The binder covered a mostly loop-built surface of the target, a cupin type-2 domain-containing protein, with its C-terminal tail lying against several strands.

Target sequence: MKKYFIQNNPFVVPTTDGKLIEEHHGLATTKNKELSIAHMIAPPGWSEPFQTPEFDEYTYIIKGKKQFIIENEKIILEAGQSIKIEKNTRVQYSNPFDEACEYIAICTPSFSMDLVHREEK

Starting minibinder, 65 residues: GLTRKEVAENFIADPNGDAQIAFFEIIRENGLTTAEQLADFLLKEVGLSKADVKRAVDMVSQYFQ

The predicted pose of the binder on its target:
Amino acid sequence: MKKYFIQNNPFVVPTTDGKLIEEHHGLATTKNKELSIAHMIAPPGWSEPFQTPEFDEYTYIIKGKKQFIIENEKIILEAGQSIKIEKNTRVQYSNPFDEACEYIAICTPSFSMDLVHREEK
Amino acid sequence: GLTRKEVAENFIADPNGDAQIAFFEIIRENGLTTAEQLADFLLKEVGLSKADVKRAVDMVSQYFQ
């Protein structure tokens, strides 16, 4: 049994809004239930509805800025910063800025559609 | 095994169910990286109705966002 696995063919989510989403580890790729890792690039003006996930989520910003709204507080992270958002926290993610935002999202347990609890638009 | 059409239809009926991973594997194996590519594939290659194509694309596009 190999001691490592190199992901050369991540799952690229077919998005409608120009966002790049690549799952490198998780349920759609490695079947790992414990932790997922996705690489993302959100274009200028991107946003999604509020969600209240049953997973912890860590975000590390590689380039640009990402906005988070939690309990009416607006939080903006820049390149080199990271945040942990505790599970069962209602949050909205967006990039209301004029540059693309590139980041890594890590969820534990792994991201799944039945754990994310995204609100309707 | 199930046909691509059957997998897609099962995914639409229960997007969090057993068909999800099989459907994502079809997407990944066929290099479908945009909603337009997925919609075109599902319509022309798989033979889904336009309504089912829209449902499937909308559901998949929400993965991870």

Binder helices 2 to 4 met the target loop running from Phe11 to Thr16, and helix 2 also reached target Ala28 and Lys31. The tail lay among target Ile21, Glu23, Ala38, Met40 and Phe111. All structures and effects on binding described here are computed estimates, not measurements.

## Trial 1: Ala35Tyr

Ala35Tyr, in binder helix 3, had a strongly negative predicted effect. The alanine had rested against target Thr16 and shared a backbone hydrogen bond with Thr15. With tyrosine, the binder could not be placed reliably, suggesting too little room for a ring where the backbones met.

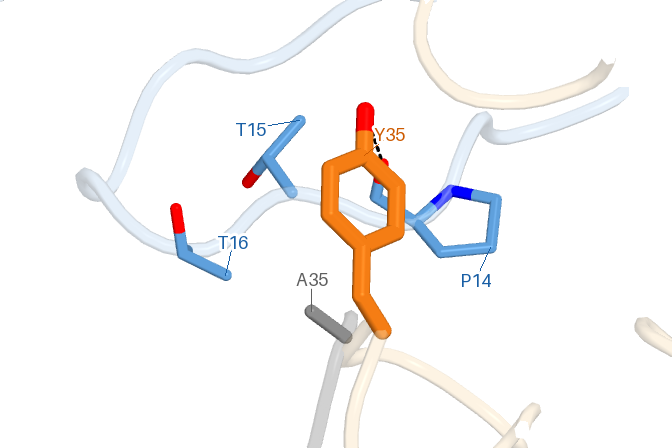
Ala35Tyr beside target Pro14, Thr15 and Thr16, with the old side chain gray, the new one orange and target residues blue. Throughout, dashed lines are the polar contacts of just the one model drawn; the description keeps to bonds found in a majority of the models.

## Trial 2: Ser61Leu

Predicted binding was reduced by Ser61Leu in helix 4. Serine had touched target Thr15, and leucine reached Thr16 as well, but binder Leu38 lost contact with target Pro14. The larger side chain may have shifted the binder along this loop.

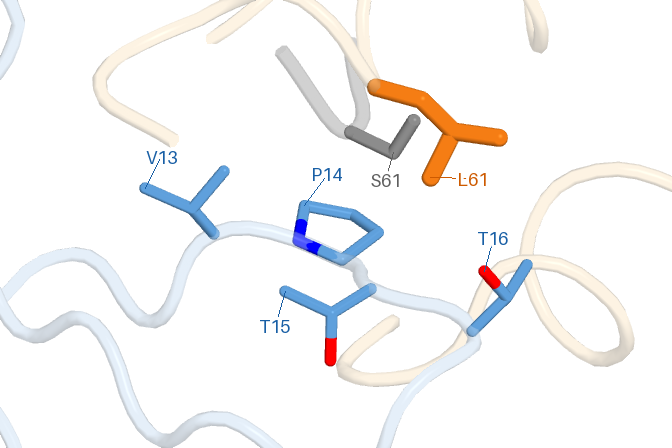
Ser61Leu beside target Val13, Pro14, Thr15 and Thr16.

## Trial 3: Asn16Tyr

Asn16Tyr, in a binder loop, left predicted binding essentially unchanged. Both side chains lay against target Met113 and Asp114. New contacts from binder Gln20 to target Met113 and binder Phe64 to target Ser36 brought no evident benefit, and the starting design remained the incumbent.

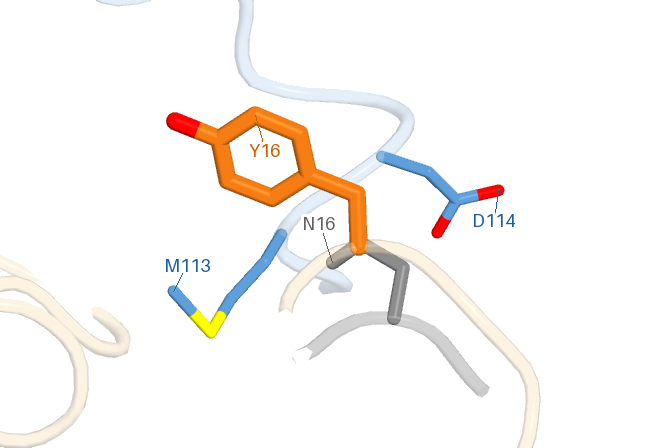
Asn16Tyr with target Met113 and Asp114.

## Trial 4: Ser61Trp

Ser61Trp ranked far worse than the incumbent. Serine had fitted against target Thr15, whereas tryptophan yielded no dependable model of the complex. Together with leucine, this suggested that the site tolerated bulk poorly.

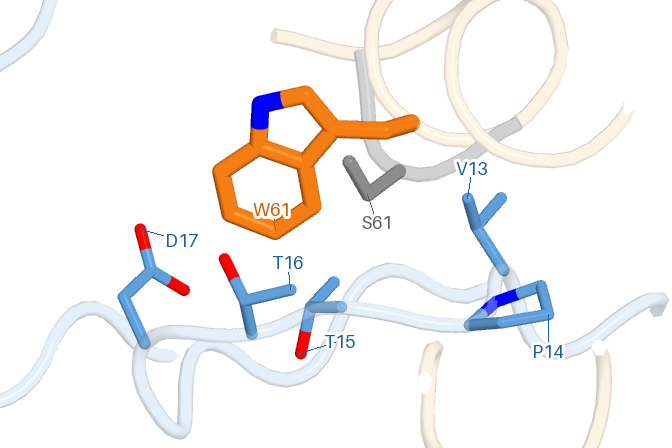
Ser61Trp alongside target residues Val13 through Asp17.

## Trial 5: Phe24Ala

Phe24Ala, in helix 2, was computed to be highly unfavorable. The ring had packed against target Phe11 and Ala28, and without it the binder's placement became uncertain. That hydrophobic contact probably served as an anchor that a methyl group could not replace.

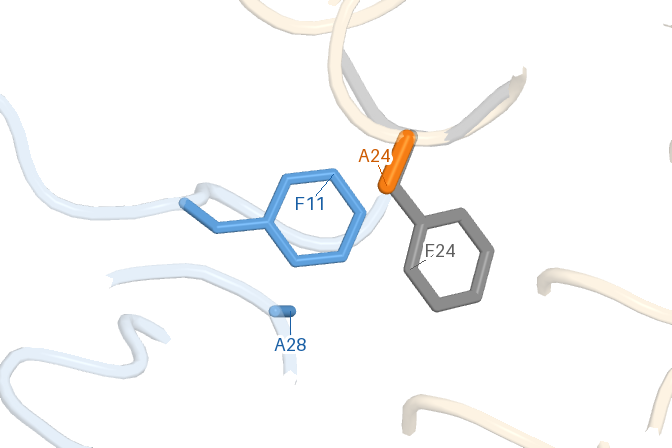
Phe24Ala, laid onto the earlier design's pose, with target Phe11 and Ala28.

## Trial 6: Ala35Gln

The change Ala35Gln reduced predicted binding. Glutamine touched target Pro14, Thr15 and Thr16, but alanine's backbone hydrogen bond to Thr15 was gone. The longer side chain may have held the two backbones apart.

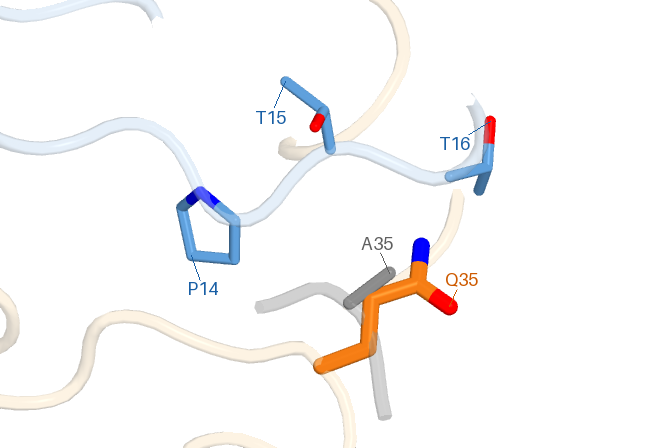
Ala35Gln with target Pro14, Thr15 and Thr16.

## Trial 7: Leu38Ile

With Leu38Ile in helix 3, the design ranked far worse. Leucine had leaned on target Pro14, while its isomer gave no trustworthy bound arrangement. Branching closer to the backbone may have disturbed either that fit or the binder's own packing.

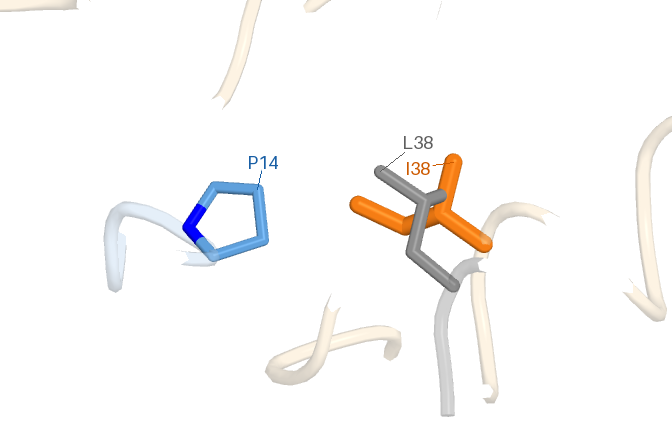
Leu38Ile next to target Pro14.

## Trial 8: Val60Tyr

Val60Tyr, in helix 4, sharply reduced predicted binding. Valine had also contacted target Pro14, and the tyrosine variant could not be positioned with confidence. The space beside the proline seemed to suit a compact hydrophobic group.

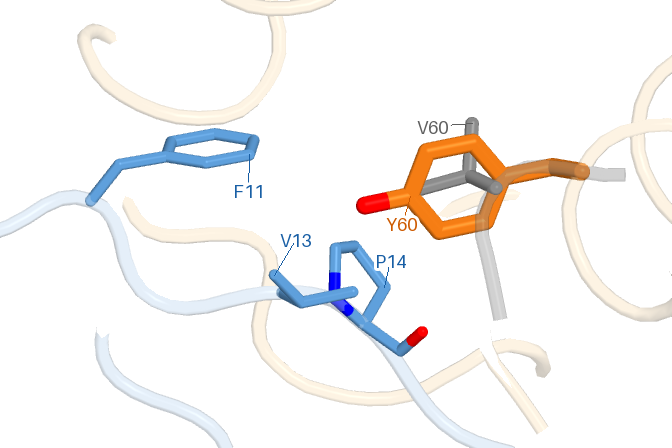
Val60Tyr with target Phe11, Val13 and Pro14.

## Trial 9: Ala35Ile

The predicted effect of Ala35Ile was strongly negative. No reliable complex remained to compare with alanine's contacts at target Thr15 and Thr16. Aromatic, polar and aliphatic replacements had all fared worse here, pointing to size as their shared problem.

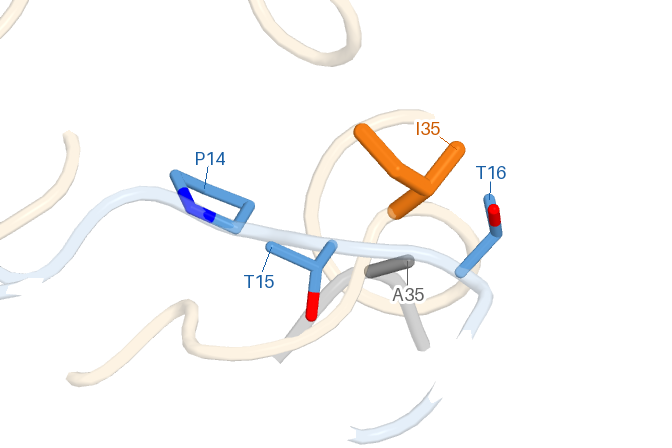
Ala35Ile beside target Pro14, Thr15 and Thr16.

## Trial 10: Phe64His

Phe64His, in the binder's tail, greatly improved predicted binding and was carried forward. Histidine kept the contacts with target Ile21, Glu23, Ala38 and Phe111, though not Met40. It added a hydrogen bond to Glu23 and, through its backbone, another to Arg118. A smaller, polar ring plausibly suited the acidic Glu23 better.

Elsewhere, binder Phe11 met target Met113, binder Asp18 formed a salt bridge with target Lys33, and binder Gln20 hydrogen-bonded to target Ser112.

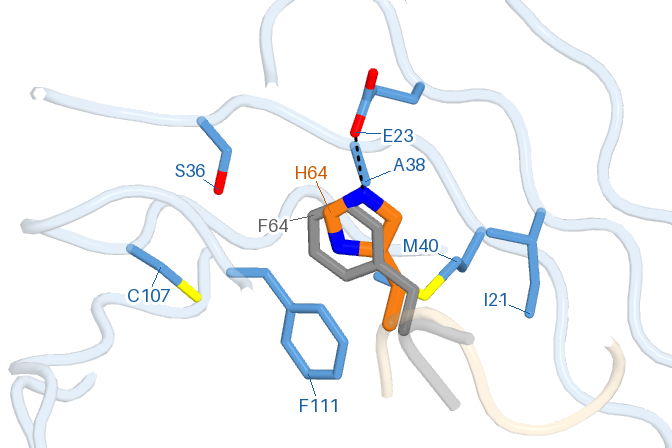
Phe64His among target residues including Ile21, Glu23, Ala38, Met40 and Phe111.

## Trial 11: His64Met

His64Met ranked worse than the new incumbent. Methionine still touched target Glu23, Ala38 and Phe111, but lost Ile21 and the hydrogen bonds to Glu23 and Arg118. Binder Asp18, Gln20 and Met59 also lost interactions, while Asn16 and Gln65 gained some. Like phenylalanine, methionine may have put too much nonpolar bulk beside a charged residue.

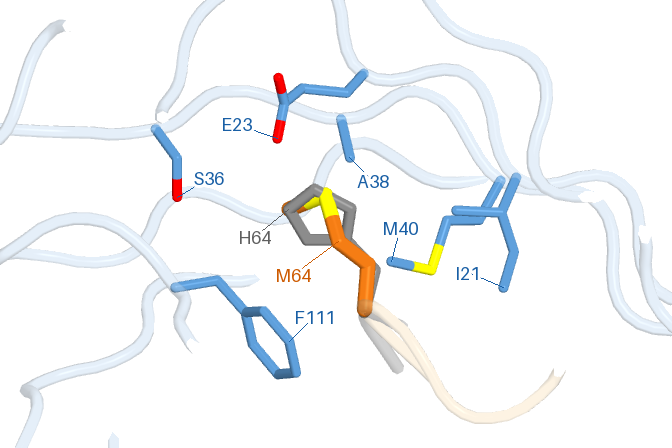
His64Met with target Ile21, Glu23, Ala38, Met40 and Phe111.

## Trial 12: Ser61Asn

Ser61Asn was computed to be very unfavorable. In the incumbent, serine packed against target Thr15 and Thr16 and hydrogen-bonded to the side chain and backbone of Thr16. Asparagine kept the bonds but lost the packing, and the links from binder Asp18 to target Lys33 and binder Gln20 to target Ser112 disappeared as others formed. Even a polar replacement was apparently too large here.

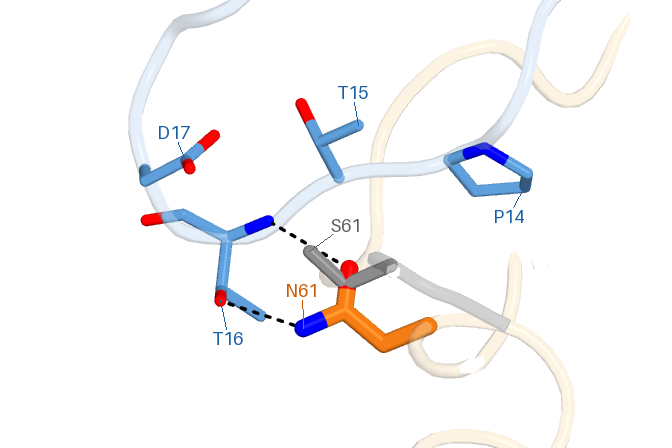
Ser61Asn beside target Pro14, Thr15, Thr16 and Asp17.

## Trial 13: Gly17Glu

Gly17Glu, in helix 2, had a positive predicted effect and joined His64 in the incumbent. Glycine had only grazed target Leu27, Ser112 and Asp114. Glutamate lay against Leu27 and Lys33 and formed a salt bridge with the lysine, a likely source of the gain. Binder Arg28 also acquired a hydrogen bond to the backbone of target Thr29.

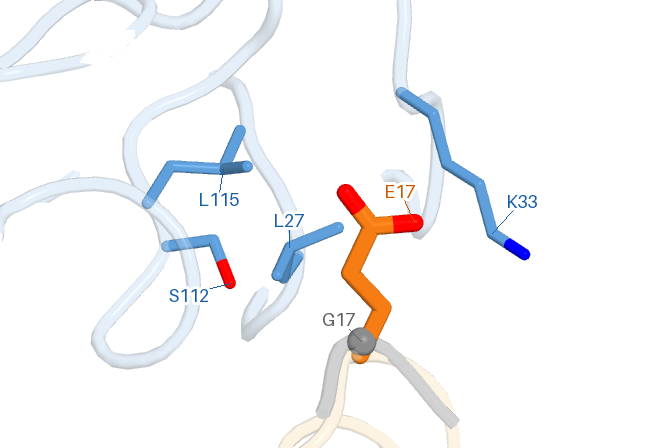
Gly17Glu with target Leu27, Lys33, Ser112 and Leu115.

## Trial 14: Gly31Asn

Predicted binding was about the same with Gly31Asn, which was not kept. Neither residue at this binder loop position made a consistent contact with the target. Binder Arg28 merely moved a hydrogen bond from the backbone of target Thr29 to that of Ala28.

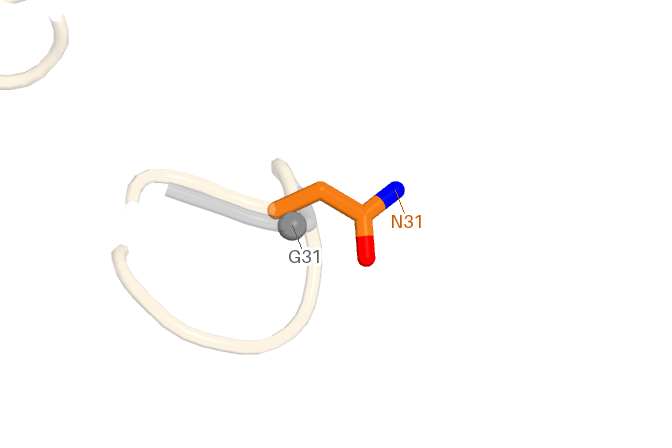
Gly31Asn, with no target residue close enough to be drawn.

## Trial 15: His64Gly

His64Gly left predicted binding roughly unchanged, and histidine stayed. Glycine gave up the packing and the hydrogen bonds to target Glu23 and Arg118, only brushing Ile21, Met40 and Phe111. Binder Gln20 and Gln65 lost interactions too, so the contacts did not explain this tolerance. The earlier gain from histidine may have owed more to removing nonpolar bulk than to adding a bond.

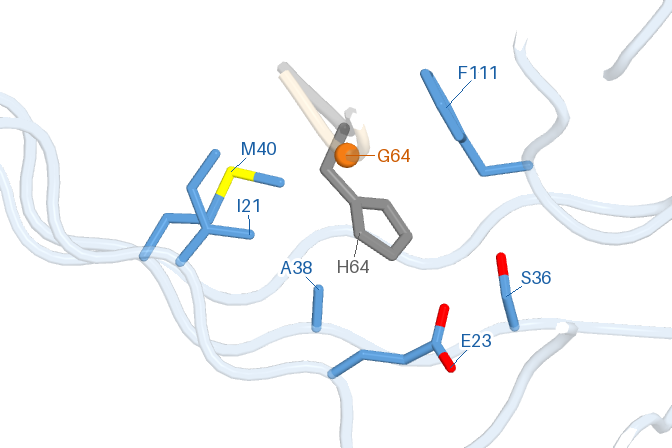
His64Gly among target Ile21, Glu23, Ala38, Met40 and Phe111.

## Trial 16: Asp18Glu

Asp18Glu, in helix 2, was computed to be about neutral and was not retained. Aspartate's salt bridge to target Lys33 vanished, and glutamate found no steady partner. The bridge may have been dispensable because binder Glu17 already paired with that lysine.

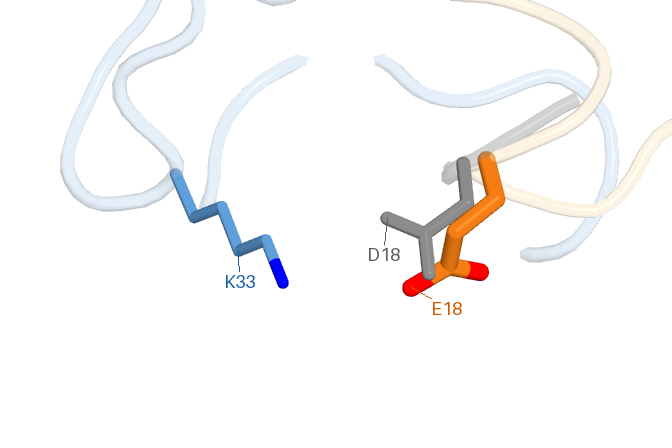
Asp18Glu with target Lys33.

## Trial 17: Tyr63Gly

Tyr63Gly, in the tail, greatly reduced predicted binding. Tyrosine had nestled among target Phe11, Val13, Glu23, Ala28, Phe111 and Met113, hydrogen-bonding to Glu23 and the Ala28 backbone. Glycine made only glancing contacts, and binder His64 also lost its hold on target Glu23. The tyrosine probably both filled this hydrophobic site and positioned its neighbor.

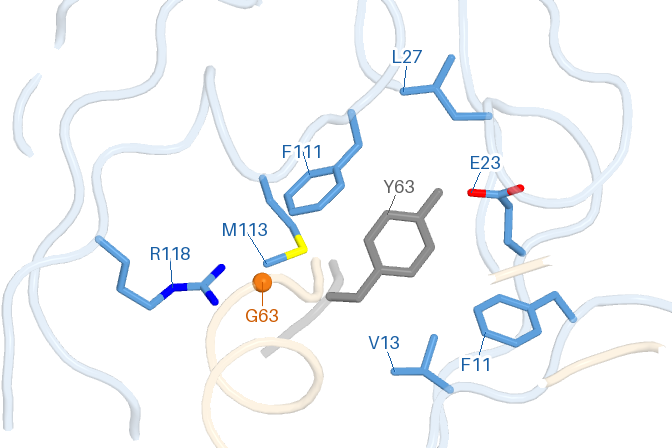
Tyr63Gly among target residues including Phe11, Val13, Glu23, Phe111 and Met113.

## Trial 18: Val57Ser

Val57Ser, in helix 4, ranked about level with the incumbent and was not adopted. Both residues only skimmed target Thr16, and the changes elsewhere mixed gains with losses. The position appeared peripheral enough to accept either a nonpolar or a small polar side chain.

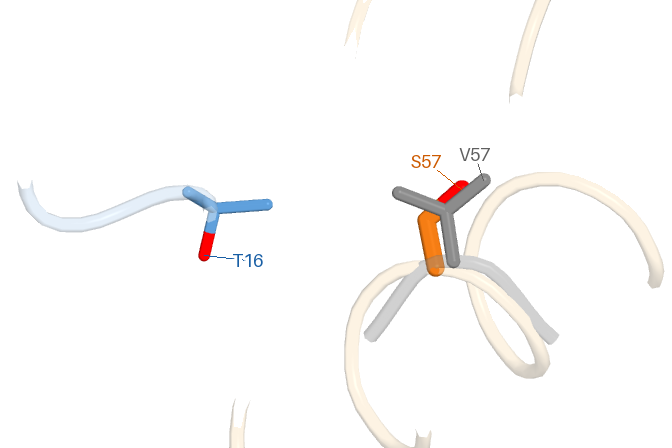
Val57Ser near target Thr16.

## Trial 19: Gln65Asn

Gln65Asn, at the binder's C-terminus, improved predicted binding and was kept. Asparagine preserved the hydrogen bonds to target Gln51, Glu57 and Arg118, and those from its own backbone to Lys19 and Tyr103. It still lay against Glu57 and Tyr93 but no longer against Phe55 or Phe111. The shorter amide may have fitted the polar network with less strain, though the contacts alone did not account for the gain.

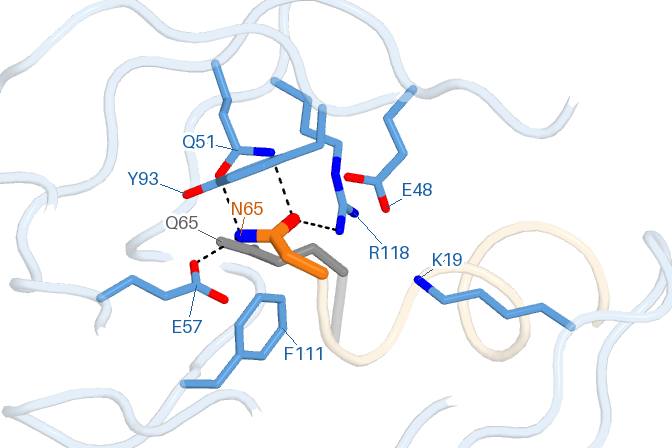
Gln65Asn among target residues including Lys19, Gln51, Glu57, Tyr93 and Arg118.

## The resulting design

The best design combined Gly17Glu, Phe64His and Gln65Asn. It ranked far better than the start, and its interface was predicted with confidence.

Final sequence: GLTRKEVAENFIADPNEDAQIAFFEIIRENGLTTAEQLADFLLKEVGLSKADVKRAVDMVSQYHN

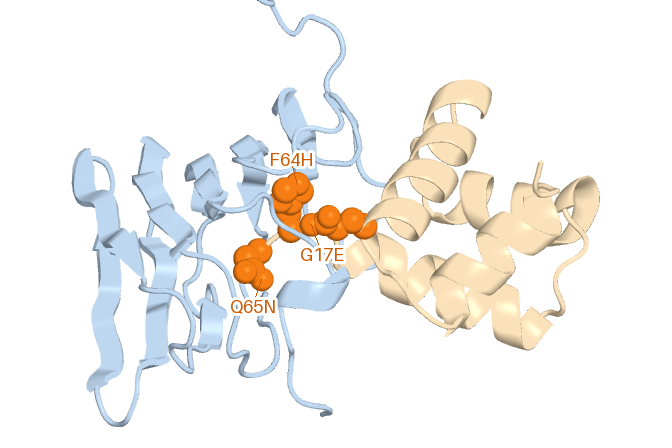
The whole final complex, with the target pale blue, the binder pale orange and side chains that differ from the start as orange spheres.

## What the predictions favored

The predictions favored aromatic anchors at binder positions 24 and 63: phenylalanine against target Phe11 and Ala28, and tyrosine combining broad hydrophobic packing with a hydrogen bond to target Glu23. Stripping away either ring was very costly.

Along target Pro14 to Thr16, close fit seemed to matter most. The preferred binder residues were small ones at Ala35 and Ser61 and aliphatic ones at Leu38 and Val60. Every enlargement tried at 35, 60 or 61 was unfavorable, as was isoleucine at 38.

The predicted gains came at polar sites, with glutamate at binder position 17 facing target Lys33 and a short amide at 65 among target Gln51, Glu57 and Arg118. At binder position 64, histidine and glycine ranked about equally, and the side chains to avoid beside target Glu23 were the bulky nonpolar ones, phenylalanine and methionine.